# Side-chain swaps in a minibinder against aspartate kinase

The surface of aspartate kinase covered by this 82-residue minibinder centres on an exposed β-strand, with neighbouring strands beside it and the target's C-terminal tail at one end. All structures and binding effects described here are computed, not measured.

Target sequence: MKDYHKIKISGTIESRGLVLISVLGVTDRPGIAGEILSYMGENNINIEYITESGNIDNSADITFCISRDDLDRAEKLIREIAEKVKAKDIKIYPGAAIIGVYGPHFREKPAIAGRLCRALGREGINILSISTSISTVSCVIDDENFARAQRAIKKVFLLPE

Starting binder: MKLIATLDPDKRIATFELTKDNGSKFTVTVYLDDDGSLRDDFKEAKRMLAAFAASNGEPVEEVIDEVDSAVEAFDAYLRRRQ

Folding the sequences together gives this model.
């Protein structure tokens, strides 16, 4: 039986050897993510993924990925910026990876993010963070689950032979 | 930063792997479209590899040149097999 539910993608993106950092409960104001990005960049810590989400209490959470090899150097900087922006907590997830799919016309196929999330969920893979764009859906996951995530993607997306 | 580009011509899959000096890796996989030009298939991958290089303070033009060279080699190889 042909798998009618498979969606064609142009390819995948993968980034490994990451740490996921969340600066939680920051007072939400214009430019707050930019302050964090600028501070890390001025100290030569590259940000490989970042997202911001608002909370019901008008605070925000800033979640970003750095290389695991930068963690020891970055840890002091993260505590300094969290204090400056009056964050309520910091969460560090030390073994993270990014896996995603990309292709043209993803906005014309509204089920892409849901399909990826459902495929990972069926494998018992917790999604630590998700980001979407016009052409890309990226998920941050535990690095130990990376191979299972790759197989899950192949089950639900149409790949060239 | 080191770029490794590979082609599986039977599966029509190309892979670009950037490895930073500290061992971290960024990988883009391209599924070649039978209907399109080869350069169109690699357009988004090249953009993403260049963006990764820029965000890490690496020479973007060198990454672009290496990707372009690999795509040219893949194109020549695939034409000979037809």
């Amino acid at each position: 039986m042909k798998d009618y539910h498979k969606i064609k993608i142009s390819g995948t993106i993968e980034s490994r050897g990451l740490v996921l950092i969340s600066v939680l409960g920051v007072t939400d104001r214009p430019g707050i993510a930019g302050e964090i990005l600028s501070y890390m960049g001025e100290n030569n810590i590259n940000i490989e993924y970042i997202t911001e989400s608002g909370n019901i209490d008008n605070s925000a959470d800033i979640t970003f990925c750095i290389s695991r090899d930068d963690l020891d150097r970055a840890e002091k900087l993260i505590r300094e910026i969290a204090e400056k922006v009056k964050a309520k907590d910091i969460k560090i997830y030390p073994g993270a990876a990014i896996i995603g799919v990309y292709g043209p016309h993803f906005r014309e196929k509204p089920a892409i993010a849901g399909r990826l999330c459902r495929a990972l969920g069926r494998e018992g893979i917790n999604i630590l963070s998700i980001s979407t764009s016009i052409s890309t859906v990226s998920c941050v996951i535990d690095d130990e689950n990376f191979a299972r995530a790759q197989r899950a993607i192949k089950k639900v997306f149409l790949l060239p032979e | 930063m080191k770029l490794i580009a590979t082609l599986d011509p039977d599966k029509r899959i190309a892979t670009f792997e950037l490895t930073k000096d500290n061992g971290s890796k960024f990988t883009v996989t391209v599924y070649l479209d039978d209907d399109g030009s080869l350069r169109d298939d690699f357009k988004e991958a090249k953009r993403m590899l260049a963006a990764f290089a820029a965000s890490n303070g690496e020479p973007v033009e060198e990454v672009i040149d290496e990707v372009d060279s690999a795509v040219e080699a893949f194109d020549a190889y695939l034409r000979r097999r037809q």

The binder's third strand pairs with the target's, making backbone hydrogen bonds from binder Lys25, Thr27, Thr29 and Tyr31 to target Arg16, Glu14, Thr12 and Ser10, respectively. The binder's first helix lies against target Ile13 and Tyr102, and binder Lys20 forms a salt bridge with target Glu48. Each mutant is compared with its parent, the best design up to that point.

## T27F and S55D

If we introduce T27F and S55D, predicted binding is much looser. In the parent, binder Thr27 pairs through its backbone with target Glu14, while Ser55 in the first helix only grazes target Asn46. The mutant cannot be placed reliably on the target. Losing a strand-favouring threonine or adding a charge could each contribute, and this pair does not separate them. Neither swap is kept.

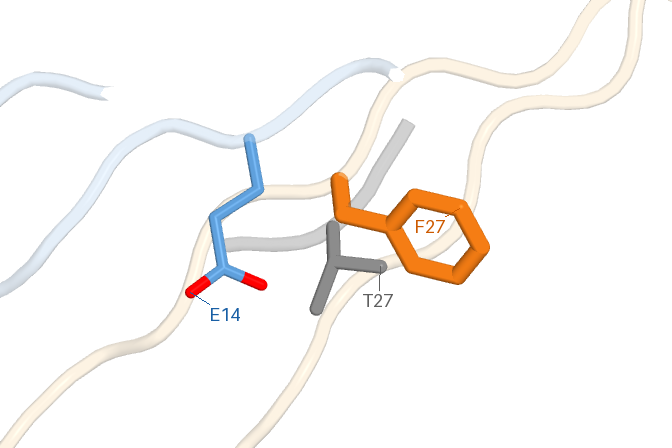
T27F beside target Glu14, with the old side chain gray, the new one orange and target residues blue. Only one of the repeated predictions is pictured each time, with dashes for its possible hydrogen bonds; the text counts only contacts that most of the models share.

## V30L

Against the parent, V30L is predicted to bind more weakly. Binder Val30, in the pairing strand, brushes target Ser10 and Tyr102. Leucine rests more fully on Tyr102, and binder Asp41 gains a hydrogen bond to that tyrosine. However, binder Val28 loses its contact with the ring, and binder Thr29 loses its backbone hydrogen bond to the same residue. The larger side chain appears to displace better interactions than it creates, and valine stays.

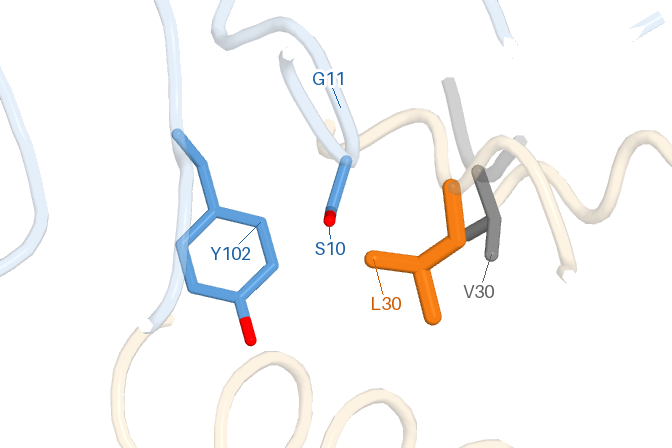
V30L with target Ser10, Gly11 and Tyr102.

## K25R and V28D

When K25R and V28D are introduced into the parent, modelled binding is greatly weakened. Binder Lys25 ordinarily pairs with the backbone of target Arg16, and binder Val28 lies against target Tyr102. No dependable binding arrangement emerges for the mutant. Arginine conserves the charge, whereas aspartate puts a carboxylate into a nonpolar contact, making V28D the likelier, though unproven, cause. Both swaps are dropped.

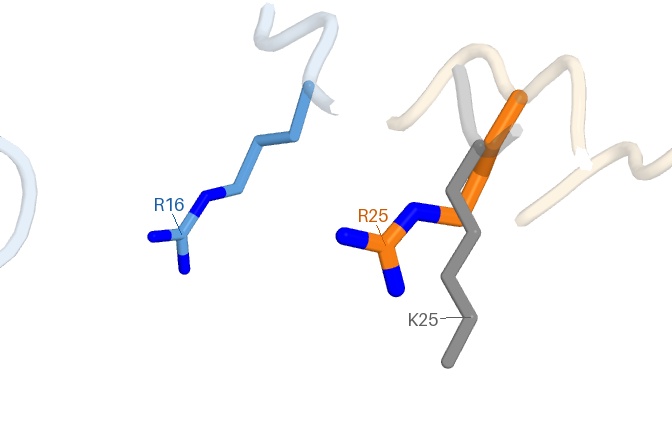
K25R near target Arg16, with the mutant laid onto the parent's pose.

## S24V

Predicted affinity following S24V turns out much higher. Binder Ser24, near the start of the pairing strand, hydrogen-bonds to target Ser67. Valine gives up that bond and nestles against target Leu18, Glu48 and Ser67. Nearby, binder Asn22 gains a hydrogen bond to Glu48 and closer contact with Ser67.

The salt bridge from binder Asp33 to target Lys8 disappears, as does the packing of binder Asn56 against target Asn46. These losses seem to be outweighed by covering the leucine with a nonpolar, β-branched side chain that also suits a strand. This mutant becomes the parent.

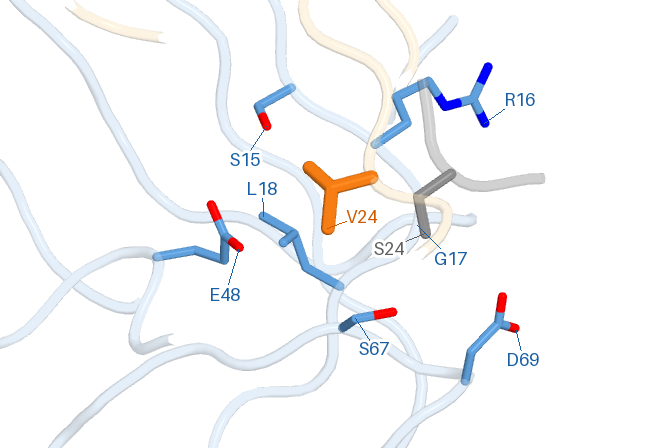
S24V among target residues including Leu18, Glu48 and Ser67.

## D10N and G23S

With D10N and G23S, we see much looser predicted binding. Binder position 10, in a loop, makes no lasting target contact as either residue. Binder Gly23 skims target Arg16, Ser67 and Asp69, but serine stays clear of them. Binder Lys20 and Asn22 lose their bonds to target Glu48, and Asn22 also loses its backbone bond to Ser67.

New contacts do not compensate: binder Lys25 and Asp33 form salt bridges with target Asp69 and Lys8, respectively, and binder Phe52 meets Glu48. Glycine may permit a backbone shape that seats this end of the strand, although G23S is not tested alone. The parent is retained.

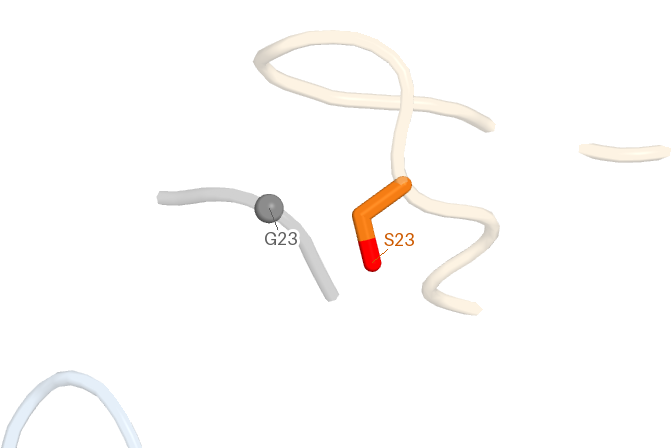
G23S, with the parent laid onto the mutant's pose and no target residue close enough to draw.

## V28S

Compared with the parent, V28S is far weaker in the prediction. Binder Val28 sits against target Ile13 and Tyr102, and with serine the complex no longer has a well-defined arrangement. Serine is smaller, polar and less suited to a strand. Together with the earlier mutant containing V28D, this suggests that the position needs a nonpolar side chain. Valine is kept.

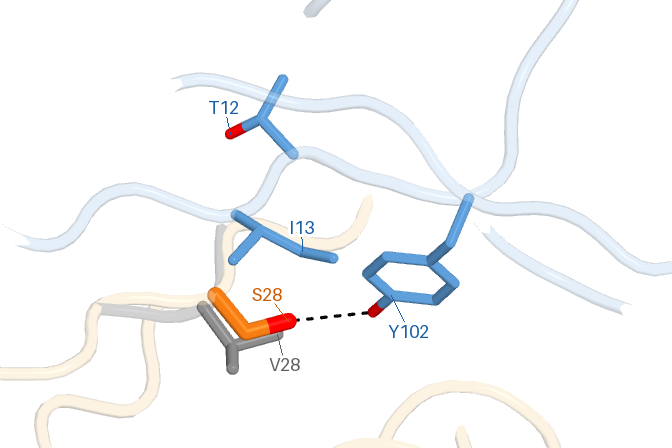
V28S with target Thr12, Ile13 and Tyr102.

## E44R

Introducing E44R weakens modelled binding. Binder Glu44, in the first helix, leans on target Tyr102 and hydrogen-bonds to target Ser135. Arginine still reaches Tyr102, adds contact with target Pro104 and bonds to target Ser10 instead of Ser135. These contacts do not clearly explain the decline, though the positive charge or greater length may fit poorly. The swap is discarded.

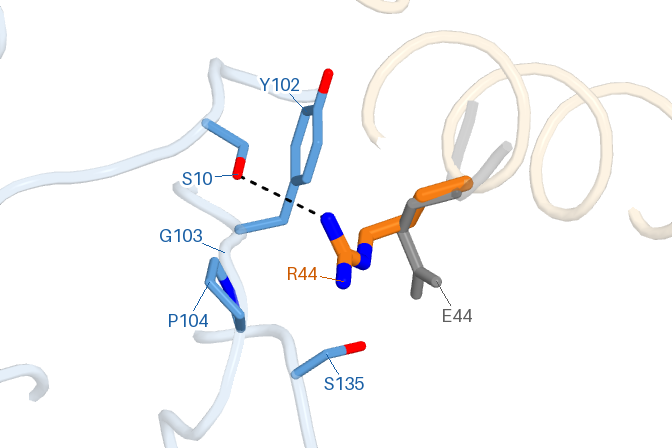
E44R with target Ser10, Tyr102, Pro104 and Ser135.

## K25E and D33F

Computed affinity after K25E and D33F is higher. Binder Glu25 preserves the lysine's backbone bonds to target Ser15 and Arg16. In the loop after the pairing strand, binder Asp33 has no persistent target contact in this parent, whereas phenylalanine lies against target Lys8, Leu158, Leu159 and Pro160. Binder Arg12 also reaches Pro160, and binder Asp35 and Ser37 engage Lys8 through a salt bridge and a hydrogen bond.

An aromatic ring covering the nonpolar tail is a plausible source of the gain, but glutamate near target Arg16 could also help, and neither swap is isolated. Both carry forward into the new parent.

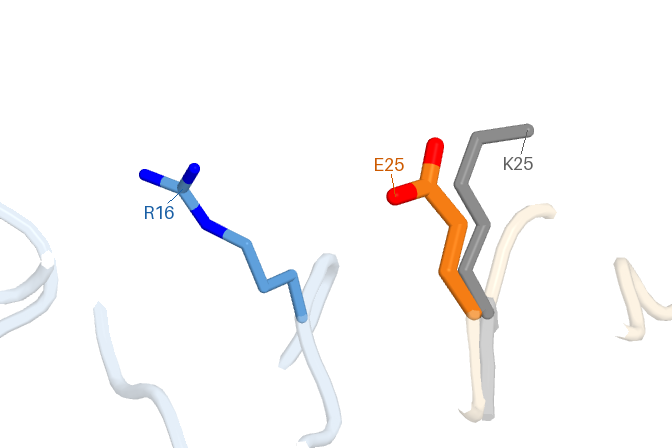
K25E beside target Arg16.

## M48H

If we introduce M48H, predicted binding holds steady. In the first helix, histidine touches target Ile13 and Tyr102 just as binder Met48 does. Binder Arg12 gains contact with target Glu161, while binder Glu25 loses its backbone bond to target Ser15. The ring seems an adequate substitute for methionine on this patch, but brings no advantage, so the parent stands.

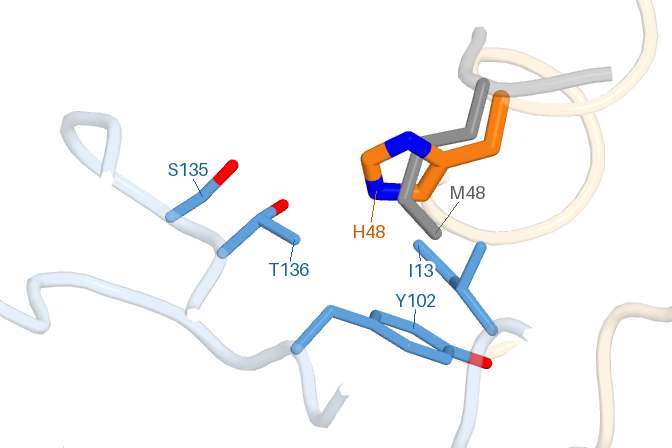
M48H with target Ile13, Tyr102, Ser135 and Thr136.

## D41S

D41S and the parent are predicted to be roughly equivalent. Binder Asp41, in the first helix, contacts and hydrogen-bonds to target Ser10. The shorter serine only brushes target Ser10 and Tyr102, and binder Arg12 picks up target Glu161. The lost bond probably contributes little, perhaps because water can replace it. The swap is not adopted.

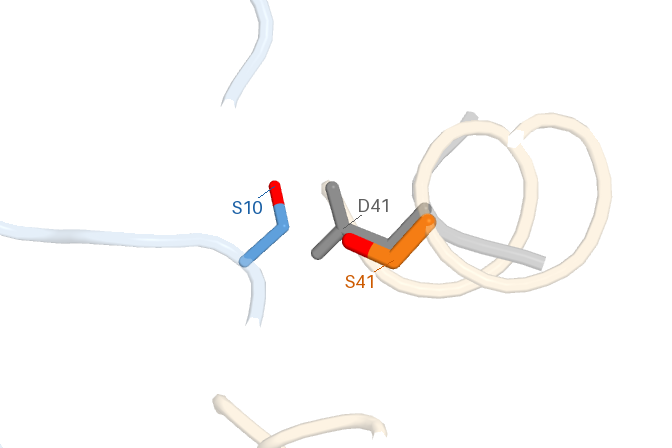
D41S beside target Ser10.

## E44L and M48H

When E44L and M48H enter the parent together, modelled binding is essentially unchanged. Binder Leu44 trades the glutamate's hydrogen bond to target Ser135 for contact with target Gly103 and Pro104, while staying on Tyr102. Binder His48 again covers target Ile13 and Tyr102, and the bond from binder Glu25 to target Ser15 again disappears.

Since M48H alone is neutral, leucine appears tolerated at position 44. The E44R penalty is therefore more likely due to arginine itself than to losing the Ser135 bond. Neither swap is retained.

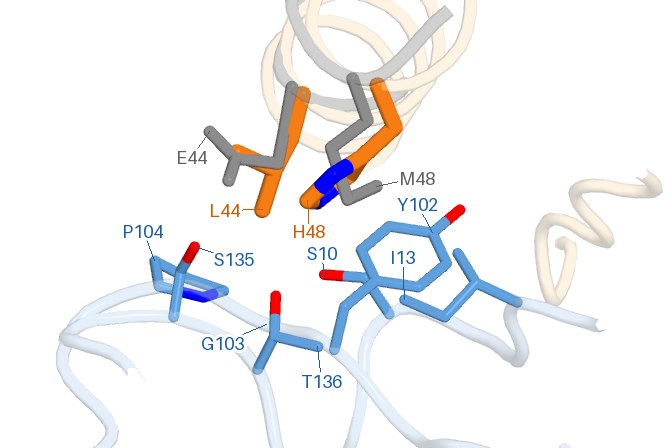
E44L and M48H with target residues including Ile13, Tyr102, Pro104 and Ser135.

## Y31V

Predicted affinity following Y31V is much lower. Binder Tyr31, in the pairing strand, spreads across target Ile9, Ser10, Gly11, Leu159 and Pro160. Valine keeps the backbone bond to Ser10, but its packing reaches only Ser10 and Pro160. Binder Phe33 also loses target Leu158, and binder Ser37 and Asp41 lose their bonds to target Lys8 and Ser10, respectively. The large ring apparently fills the space between the target's strand and tail and supports neighbouring contacts. Tyrosine stays.

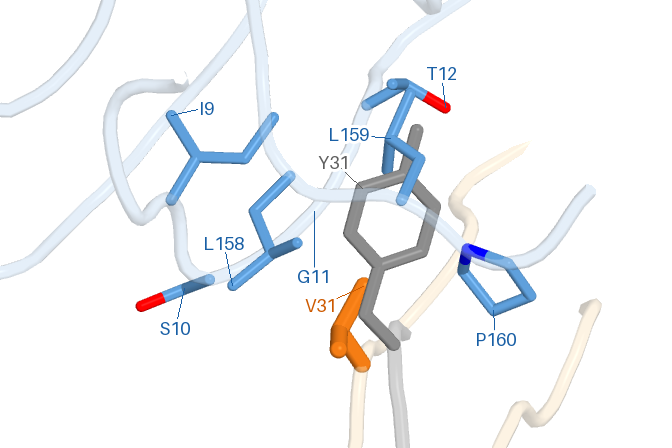
Y31V with target residues including Ile9, Ser10, Gly11, Leu159 and Pro160.

## D41T and V71L

With D41T and V71L, we see steady predicted binding. Binder Thr41 touches target Ser10 without the aspartate's hydrogen bond, and binder Thr29 gains a hydrogen bond to target Thr12. Binder position 71, in the second helix, does not engage the target as valine or leucine. The result agrees with D41S in suggesting that the carboxylate is dispensable. The parent is unchanged.

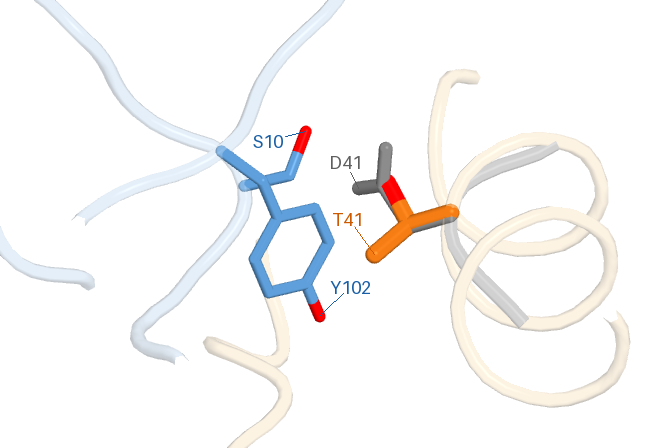
D41T with target Ser10 and Tyr102.

## S55D

Set against the parent, S55D gives equivalent computed binding. Binder Ser55 grazes target Glu48, while aspartate grazes target Asn46, and binder Arg12 gains contact with target Glu161. This peripheral helix position evidently accepts a charge. That points toward T27F as the cause of the first mutant's large loss, although the parent has changed since then. S55D is not kept.

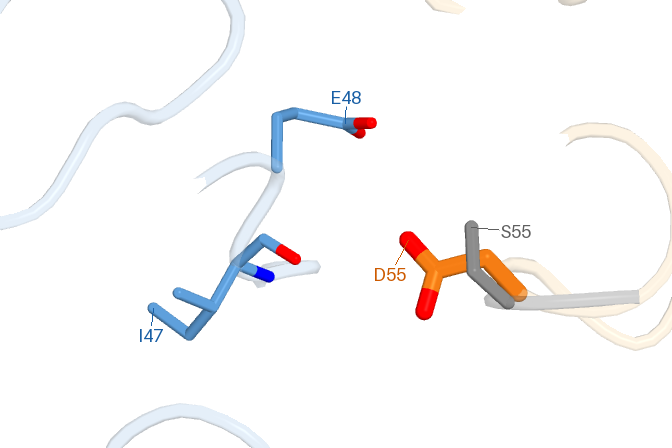
S55D near target Ile47 and Glu48.

## R80A

Introducing R80A leaves predicted binding much as it was. Binder position 80, late in the second helix, has no sustained target contact with either side chain, which probably explains the indifference. Arginine is retained.

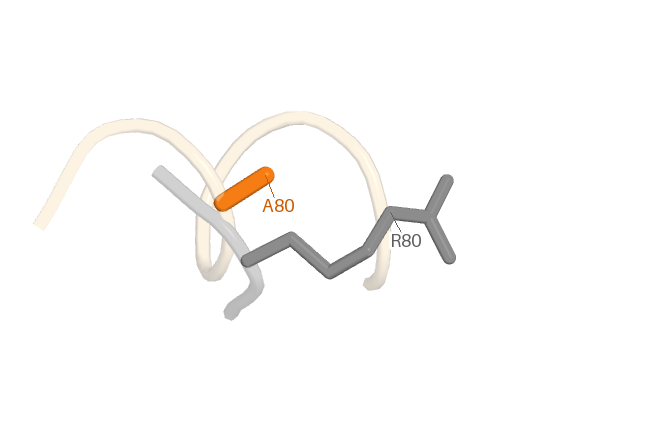
R80A, with no target residue close enough to draw.

## D10K

Modelled affinity following D10K turns out about the same. Neither aspartate nor lysine in this binder loop engages the target. Tolerance of a charge reversal suggests that G23S, rather than D10N, drove the earlier loss, though that comparison involves a different parent. The swap is not carried forward.

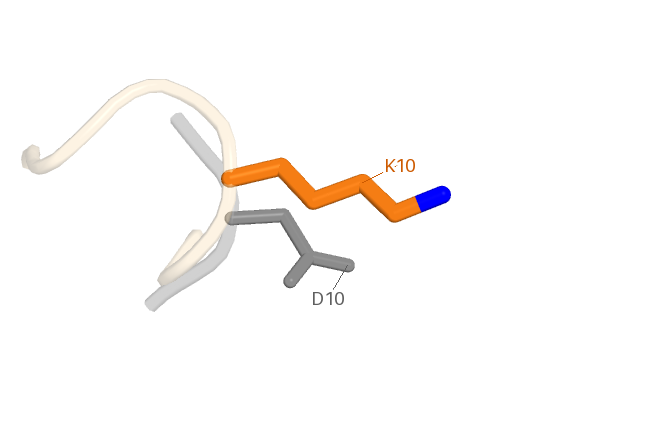
D10K, with no target residue near enough to be shown.

## The final design

The best design carries S24V, K25E and D33F. It is predicted to bind far better than the starting binder, with a confidently modelled interface.

Final binder: MKLIATLDPDKRIATFELTKDNGVEFTVTVYLFDDGSLRDDFKEAKRMLAAFAASNGEPVEEVIDEVDSAVEAFDAYLRRRQ

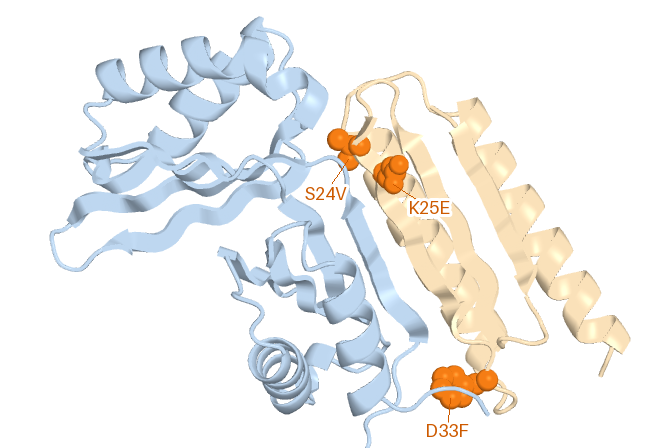
The final complex, with the target pale blue, the binder pale orange and the side chains changed by S24V, K25E and D33F as orange spheres.

## What this target wants from a binder

The predictions favour a binder strand paired along target Ser10 to Arg16, with nonpolar side chains anchoring its middle and both ends. Binder position 24 prefers valine to serine against target Leu18, and position 28 wants a nonpolar residue such as valine on target Ile13 and Tyr102. Position 31 needs a large ring like tyrosine between the target's strand and tail. Phenylalanine at 33, covering target Leu158 to Pro160, is favoured together with glutamate at 25.

Binder Lys20 and Asn22 supply polar contacts to target Glu48 and Ser67, and Asp35 and Ser37 do the same for target Lys8. The first helix is more permissive, accepting serine or threonine at 41, leucine at 44, histidine at 48 and aspartate at 55. Swaps at binder positions 10, 71 and 80, which lack target contacts, show no predicted benefit.

The predictions argue against a polar residue at binder position 28, a small one at 31, leucine at 30 and arginine at 44. On less direct evidence, they also favour keeping binder Gly23 and Thr27.